Mutating a minibinder against sporulation protein YabP

The target is sporulation protein YabP from Clostridiales bacterium.

Target sequence: MEKNRQGGQSNVVLLAREKLTASGIYEVTGFDEMQIEAKTAQGLLLIRGSGLHIESFDAESGELAMTGRVDGLVYTDREQKRGFLAGLLR

Starting binder sequence: MSEKELKRINRIKFIFILIEQSEKLLGRAKENIEKGSKESLKEAKDLFEQIDRHFERIKEDLKILIKEAQ

Modelled complex:
Amino acid sequence: MEKNRQGGQSNVVLLAREKLTASGIYEVTGFDEMQIEAKTAQGLLLIRGSGLHIESFDAESGELAMTGRVDGLVYTDREQKRGFLAGLLR
Amino acid sequence: MSEKELKRINRIKFIFILIEQSEKLLGRAKENIEKGSKESLKEAKDLFEQIDRHFERIKEDLKILIKEAQ
């Protein structure tokens, strides 16, 4: 099904800052209770918050569901902005 | 739930996510090797590099879980 690694469309739905679903997630590269880091068709997605937990992730469909208090969502196009994003997410 | 307990649960969940991602990448890498074109072989190499990163993280998280299991 997934024939185009970076060609898809990624959408994010955030409900009440406590439940988030996302599509078009190619890879979860980082995860703990304060942040989730994932590669998407629209760049690297950083989700910051507290009490974060991934309820489910389906690597085939690229569907992610998580819970926890969400404080921010940040996209970046390049890993070279790592220092800037780390400061922004603190 | 305590912060320590949540960290442990999340660590285990991430290990499972990394395993699932690696299974998918292995299947794709096999398909690309079978195709055999220069582009497909380059993709297979990149897929294995990604799998390597997943396995390194899995081993690191397992070391922590083993230490904490006592």

All structures and binding outcomes here are computed predictions, and none has been measured.

Versus the running best, for now the starting design, the R28Q/E43D/Q50R variant is predicted to be the stronger binder. On the binder's second helix, Q50 hydrogen-bonds to target E27, and arginine turns this into a salt bridge, despite lying near the positive target K39. On the first helix, R28->Q removes a positive charge close to target R5. Binder position 43 has no lasting target contact either way. Better charge matching probably explains the gain, though no mutation is tested alone. All three are carried forward.

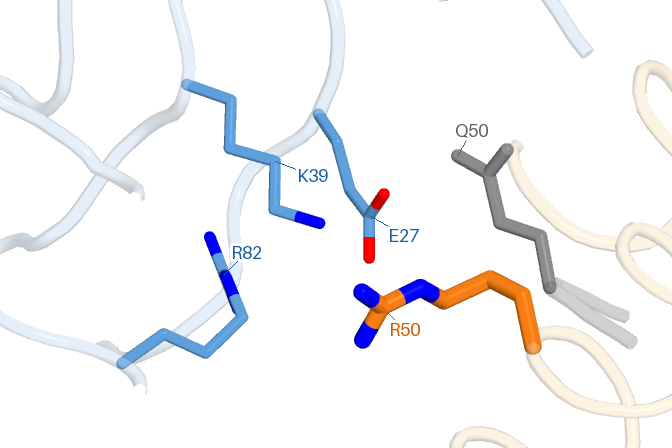
Binder Q50->R, with the old side chain in gray, the new one in orange, and target E27, K39 and R82 in blue. In every panel, a dashed line is a polar contact in that particular model; a bond that most other predictions lack is treated as absent in the text.

The F14->I/L47->I mutant looks, in the prediction, like a large step backward. Binder F14, on the first helix, lies across target strand residues V28, T29, G30 and F31, while binder L47 has no regular partner on the target. The mutant cannot be placed reliably. A smaller, branched isoleucine may fail to cover the strand as a flat ring does, though the mutation at 47 could also contribute.

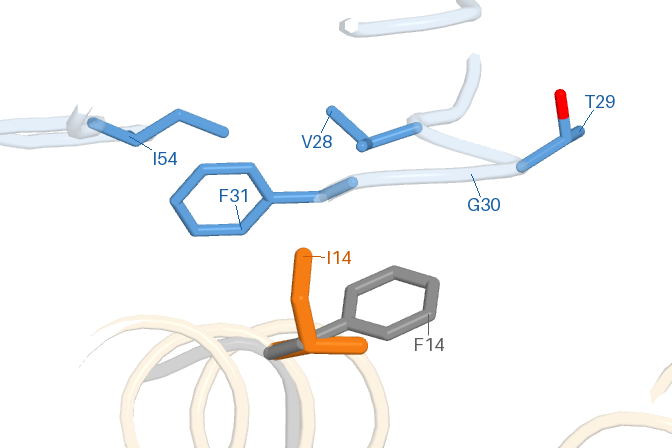
Binder F14->I, overlaid on the earlier design's pose, with target V28, T29, G30, F31 and I54.

A change is made to the binder: K13->F/I17->P/H54->Y. The predicted outcome for binding is a steep decline, with no dependable bound arrangement. In the running best, binder K13 rests against target F31 and I54 and hydrogen-bonds to the E55 backbone. Binder I17 sits among target V28, I54 and F57, and binder H54 hydrogen-bonds to target E27. Proline likely disrupts the first helix, and a phenylalanine side chain cannot supply lysine's hydrogen bond.

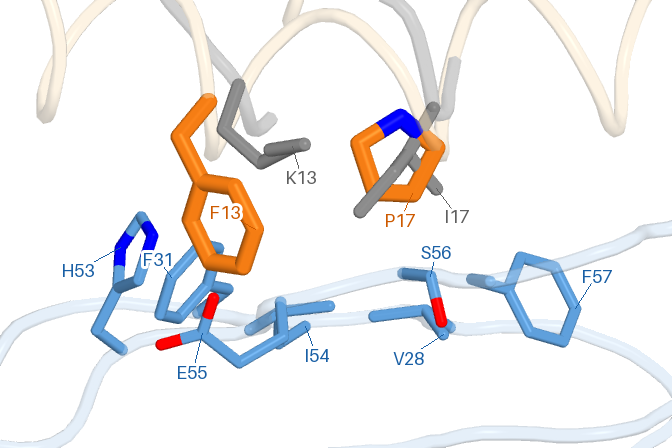
Binder K13->F/I17->P, overlaid on the earlier design's pose, with target V28, F31, H53, I54, E55, S56 and F57.

Binder with K7->R/N10->D/R50->Q — a much weaker predicted hit than the running best. Binder R7 gains a salt bridge to target E33, but Q50 gives up the one to target E27. Binder D10 still touches target F31 and H53 but loses the hydrogen bond to the L52 backbone, plausibly because aspartate lacks asparagine's amide donor. Binder L6 also comes away from target E33 and G51. These losses appear to outweigh the new charge pair.

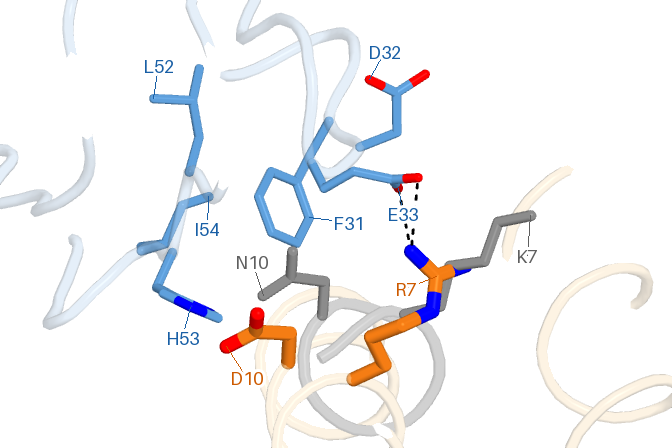
Binder N10->D/K7->R with target F31, D32, E33, L52, H53 and I54.

Versus the running best, the L47->F/R50->W variant is expected to be a far weaker binder, and its position on the target is uncertain. Tryptophan cannot reproduce the salt bridge from binder R50 to target E27. Binder L47 makes no sustained target contact, so any harm from phenylalanine there may come through the binder's own packing.

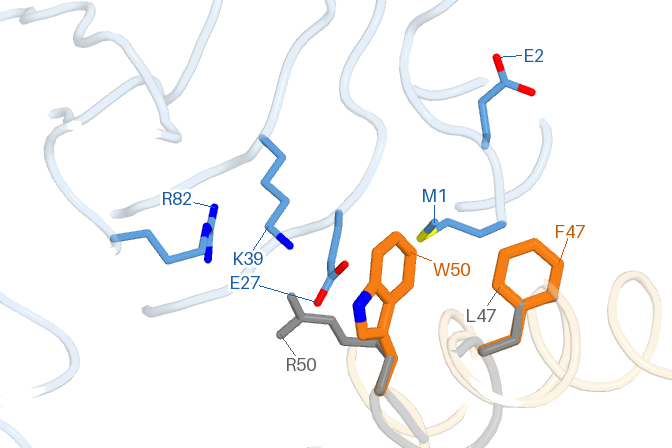
Binder R50->W/L47->F, overlaid on the earlier design's pose, with target M1, E2, E27, K39 and R82.

The N10->H/K13->Y/Q21->H mutant looks, as modelled, like a major step backward. Each original side chain belongs to a first-helix residue that hydrogen-bonds to the target's backbone: binder N10 to L52, K13 to E55 and Q21 to V28. Such bonds depend on reach and angle, which rigid rings may not match. With no trustworthy complex for this candidate, that remains an inference.

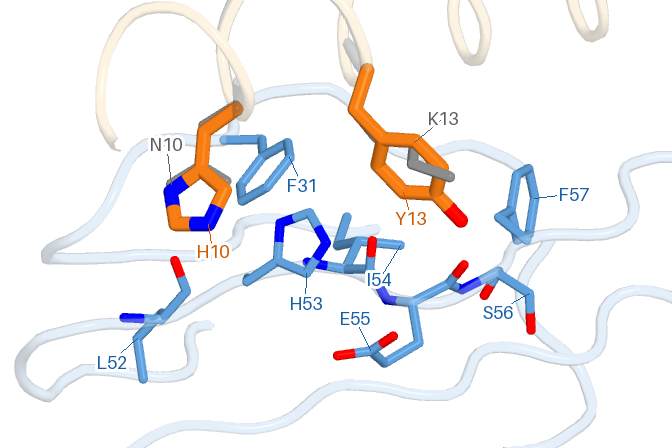
Binder K13->Y/N10->H, overlaid on the earlier design's pose, with target F31, L52, H53, I54, E55, S56 and F57.

A change is made to the binder: E20->Y/K24->L/R50->K. The computed outcome for binding is essentially no change. Binder Y20 removes a negative charge beside target D58, keeps the hydrogen bond to the A59 backbone and leans on F57. Binder L24, however, only grazes target A59, where lysine makes a backbone hydrogen bond. Binder K50 preserves the salt bridge to target E27. Gains and losses may cancel, and the running best stays.

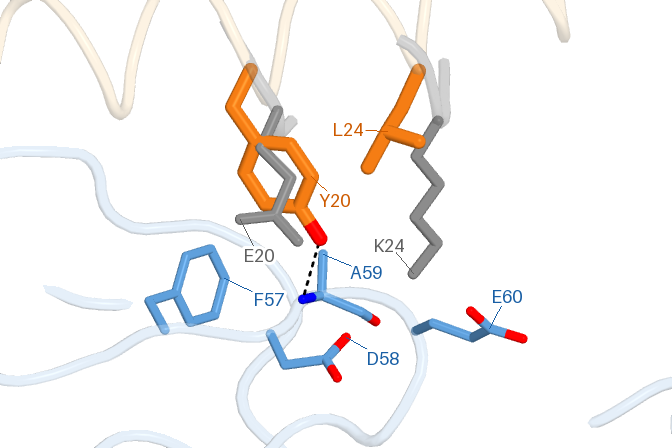
Binder E20->Y/K24->L with target F57, D58, A59 and E60.

Binder with N10->S/Q21->V/L47->M — a far weaker computed hit than the running best, with no convincing placement. Binder Q21 lies against target E27, V28 and F57, and valine's side chain cannot replace its hydrogen bond to the V28 backbone. Serine may be too short to span target L52 and H53 as binder N10 does. The contacts say nothing about the part played by binder M47.

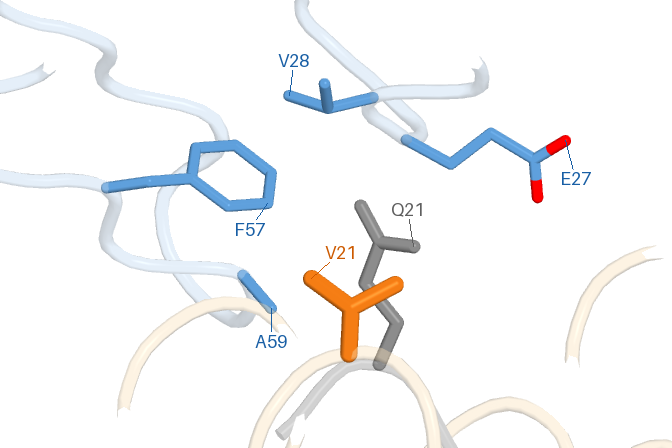
Binder Q21->V with target E27, V28, F57 and A59.

Versus the running best, the E20->Q/K24->Y variant is predicted to bind more strongly. Glutamine keeps glutamate's length without its charge, so binder Q20 can settle against target D58 while hydrogen-bonding to the backbones of F57 and A59. Binder Y24 gives up lysine's hydrogen bond but lays its ring against target loop residues A59 and E60. Relief of repulsion and broader loop contact probably share the credit. Both mutations are carried forward.

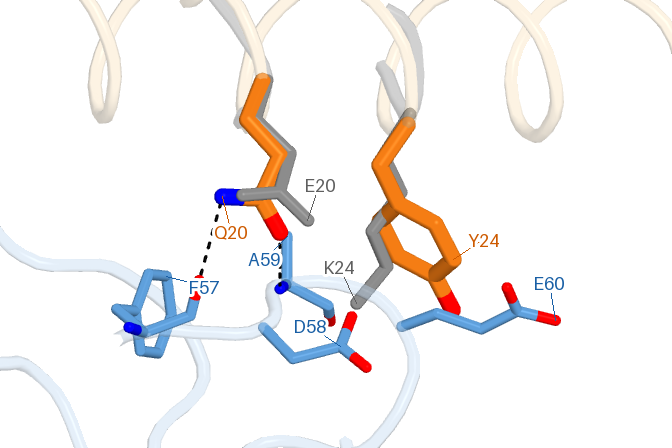
Binder E20->Q/K24->Y with target F57, D58, A59 and E60.

The F14->M/I17->T/R57->Y mutant looks like a large step backward in predicted binding, and no reliable complex emerges. Methionine removes the binder ring covering target V28 through F31, and threonine puts a small polar group where binder I17 meets the hydrophobic target V28, I54 and F57. Any benefit from removing binder R57's charge near target R82 seems insufficient to compensate.

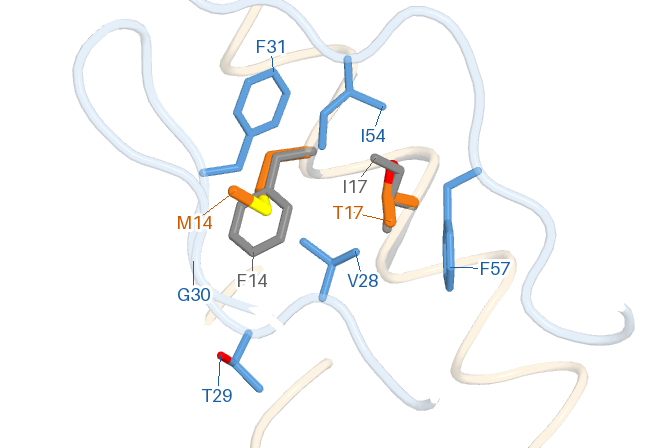
Binder F14->M/I17->T, overlaid on the earlier design's pose, with target V28, T29, G30, F31, I54 and F57.

A change is made to the binder: I9->R/Q20->N/R57->K. The modelled outcome for binding is a decline. Binder R9 rests on and hydrogen-bonds to target H53, which isoleucine only brushes, and binder K57 stays clear of target R82. Binder N20, however, loses glutamine's hold on target F57, D58 and A59. Asparagine is one carbon shorter, so insufficient reach is the likely problem.

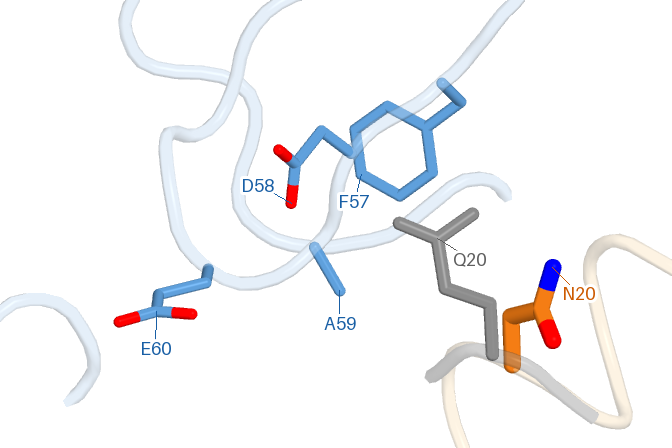
Binder Q20->N with target F57, D58, A59 and E60.

Binder with I9->K/R57->K — a predicted hit comparable to the running best. Binder K9 and K13 now both lie against target H53, and binder position 57 no longer holds a like charge close to target R82, yet nothing is clearly gained and neither mutation is kept. This candidate resembles the previous one but retains binder Q20, which supports Q20->N as the main cause of that decline.

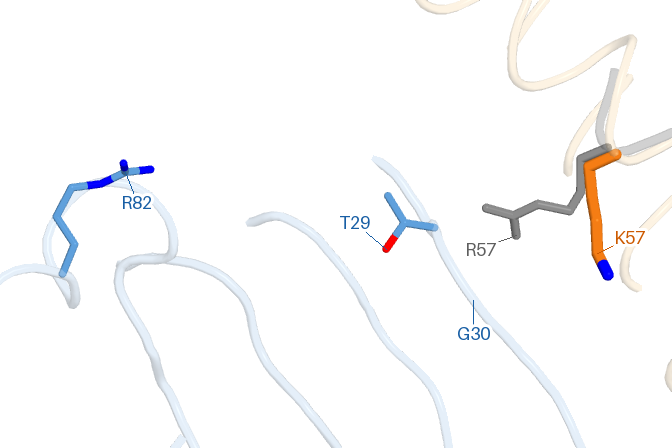
Binder R57->K with target T29, G30 and R82.

Versus the running best, the L6->T/N10->M variant is computed to be a much weaker binder. Binder T6 keeps contact with target E33 but loses G51. Binder M10 lies along target F31, D32 and E33, without asparagine's hydrogen bonds to L52 and H53. Further along, binder I17 parts from target V28 and F57, while binder Y24 picks up target R5. This suggests that the helix shifts when its polar anchor is lost.

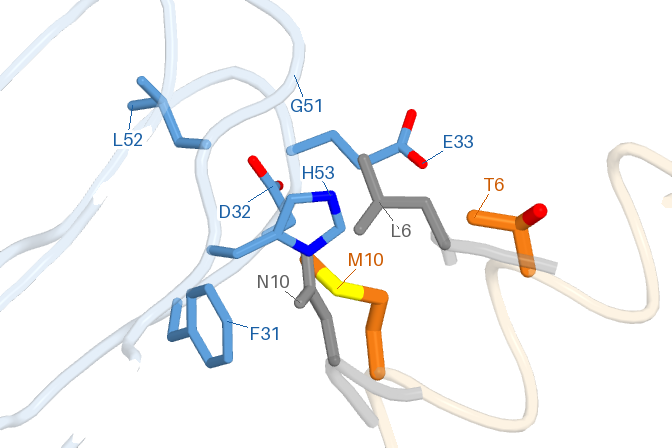
Binder N10->M/L6->T with target F31, D32, E33, G51, L52 and H53.

The I9->K/L25->A/F55->L mutant looks like an improvement in predicted binding. Binder K9 sits against target H53, and binder K13 trades contact with target I54 for H53. Binder R50 now nestles against target E27 and is no longer close to K39. Binder positions 25 and 55 have no persistent target contact before or after. Since I9->K brings no gain alongside R57->K, these smaller side chains may help by adjusting how the helices fit together, although the contacts do not establish this. All three mutations are carried forward.

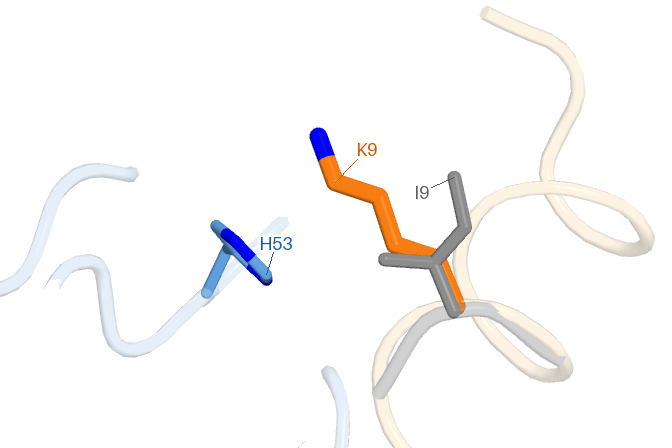
Binder I9->K with target H53.

A change is made to the binder: Q21->V/D46->M/L47->F. The expected outcome for binding is a sharp decline, and the bound position is unresolved. Valine again removes the binder amide that reaches the backbone of target V28. Binder D46 and L47 do not steadily touch the target, but both Q21->V candidates also mutate L47, so a lost hydrogen bond cannot be separated from a disturbed fold.

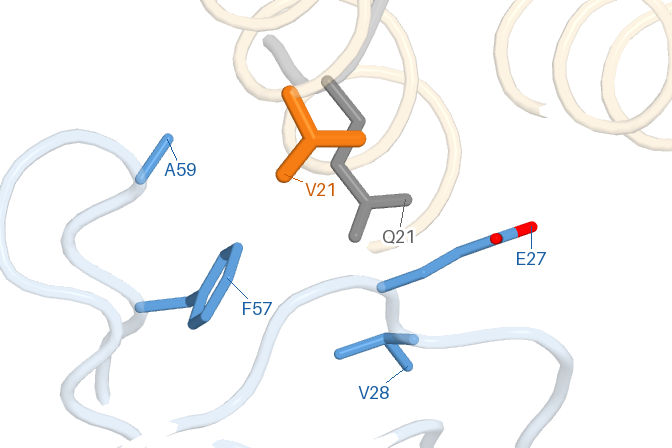
Binder Q21->V with target E27, V28, F57 and A59.

Binder with K13->R/Q28->R/H54->V — a much weaker modelled hit than the running best. Binder R13 stays against target F31 and H53, but its backbone hydrogen bond moves from target E55 to I54. Binder V54 hardly reaches target E27 and loses histidine's hydrogen bond to it. Binder R28 finds no stable partner. The altered bonding at 13 and 54 is the likeliest explanation.

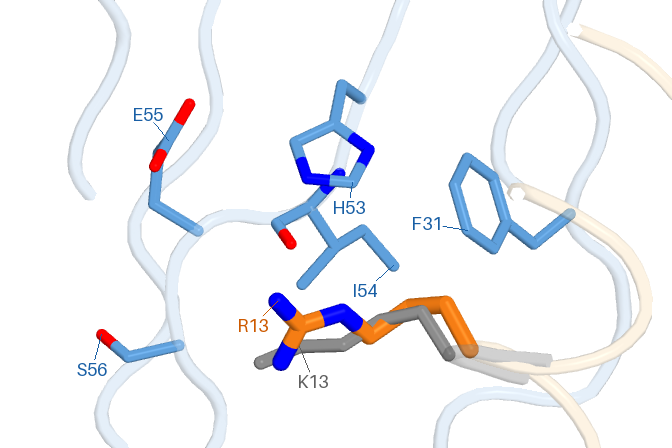
Binder K13->R with target F31, H53, I54, E55 and S56.

Versus the running best, the F14->V/Q21->M variant is predicted to bind far more weakly, and it has no well-defined placement. Valine offers much less surface than binder F14 presents to target G30 and F31. Methionine roughly matches binder Q21 in length but cannot donate a hydrogen bond to the target V28 backbone. Either loss could be responsible.

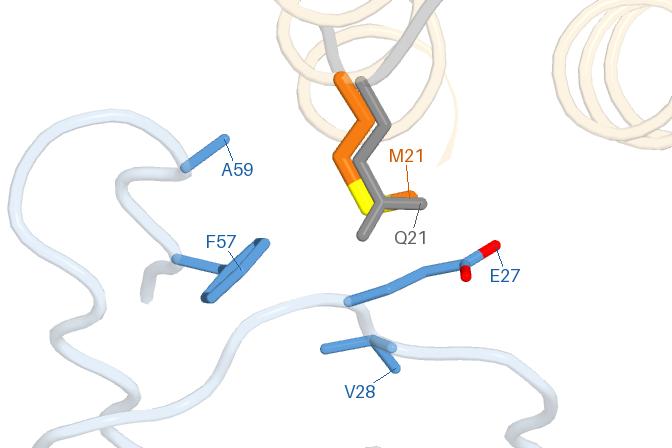
Binder Q21->M with target E27, V28, F57 and A59.

The F14->Y/R50->D/H54->Y mutant honestly looks like a wash in the prediction. Binder Y14 keeps a ring on target G30 and F31 and adds hydrogen bonds to the V28 and T29 backbones. Binder Y54 still hydrogen-bonds to target E27. Binder D50 replaces a salt bridge with a like charge beside target E27, but binder R53 takes over the pairing, which may cushion the loss. These mutations are not kept.

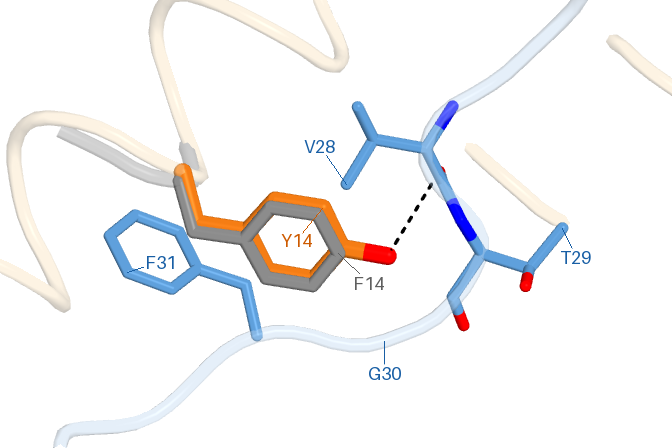
Binder F14->Y with target V28, T29, G30 and F31.

The best design overall carries I9->K/E20->Q/K24->Y/L25->A/R28->Q/E43->D/Q50->R/F55->L. It is predicted to bind far better than the starting design, and its interface is modelled with confidence.

Final binder sequence: MSEKELKRKNRIKFIFILIQQSEYALGQAKENIEKGSKESLKDAKDLFERIDRHLERIKEDLKILIKEAQ

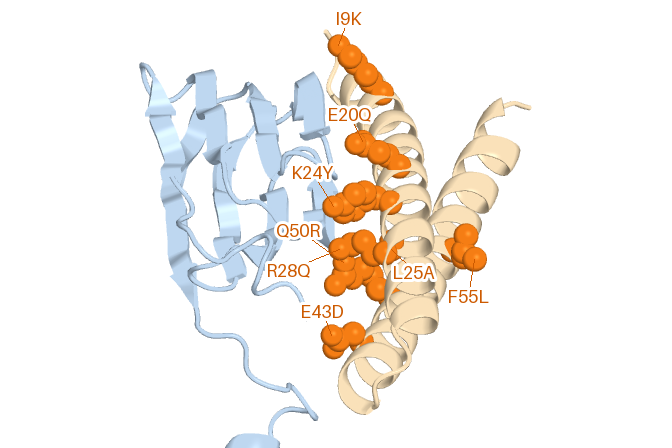
The whole final complex, with the target in pale blue, the binder in pale orange and the side chains that differ from the start as orange spheres.

The predictions favor a binder whose first helix lies along target E27 to E33 and G51 to E60, combining hydrophobic contact with hydrogen bonds to the target's backbone. At the center, they favor an aromatic residue at binder position 14, phenylalanine or tyrosine, over target G30 and F31, and isoleucine at 17 against target I54 and F57. Around these, binder N10, K13 and Q21 bond to the backbones of target L52, E55 and V28. Near target D58 to E60, the preferred binder pair is a neutral residue with glutamine's reach at 20 and tyrosine at 24. From the second helix, target E27 is best met by a positive charge, as from binder R50, and a hydrogen-bonding ring at 54.

The predictions disfavor proline or a small polar residue at binder position 17, nonaromatic residues at 14, a shortened side chain at 20, and the replacements tried at 10, 13 and 21. Uncompensated like charges near target D58 or E27 are probably best avoided. Binder L47 is also best left alone, since every candidate that changes it is predicted to fare much worse. Because the mutations come in groups, these preferences for individual positions remain inferences.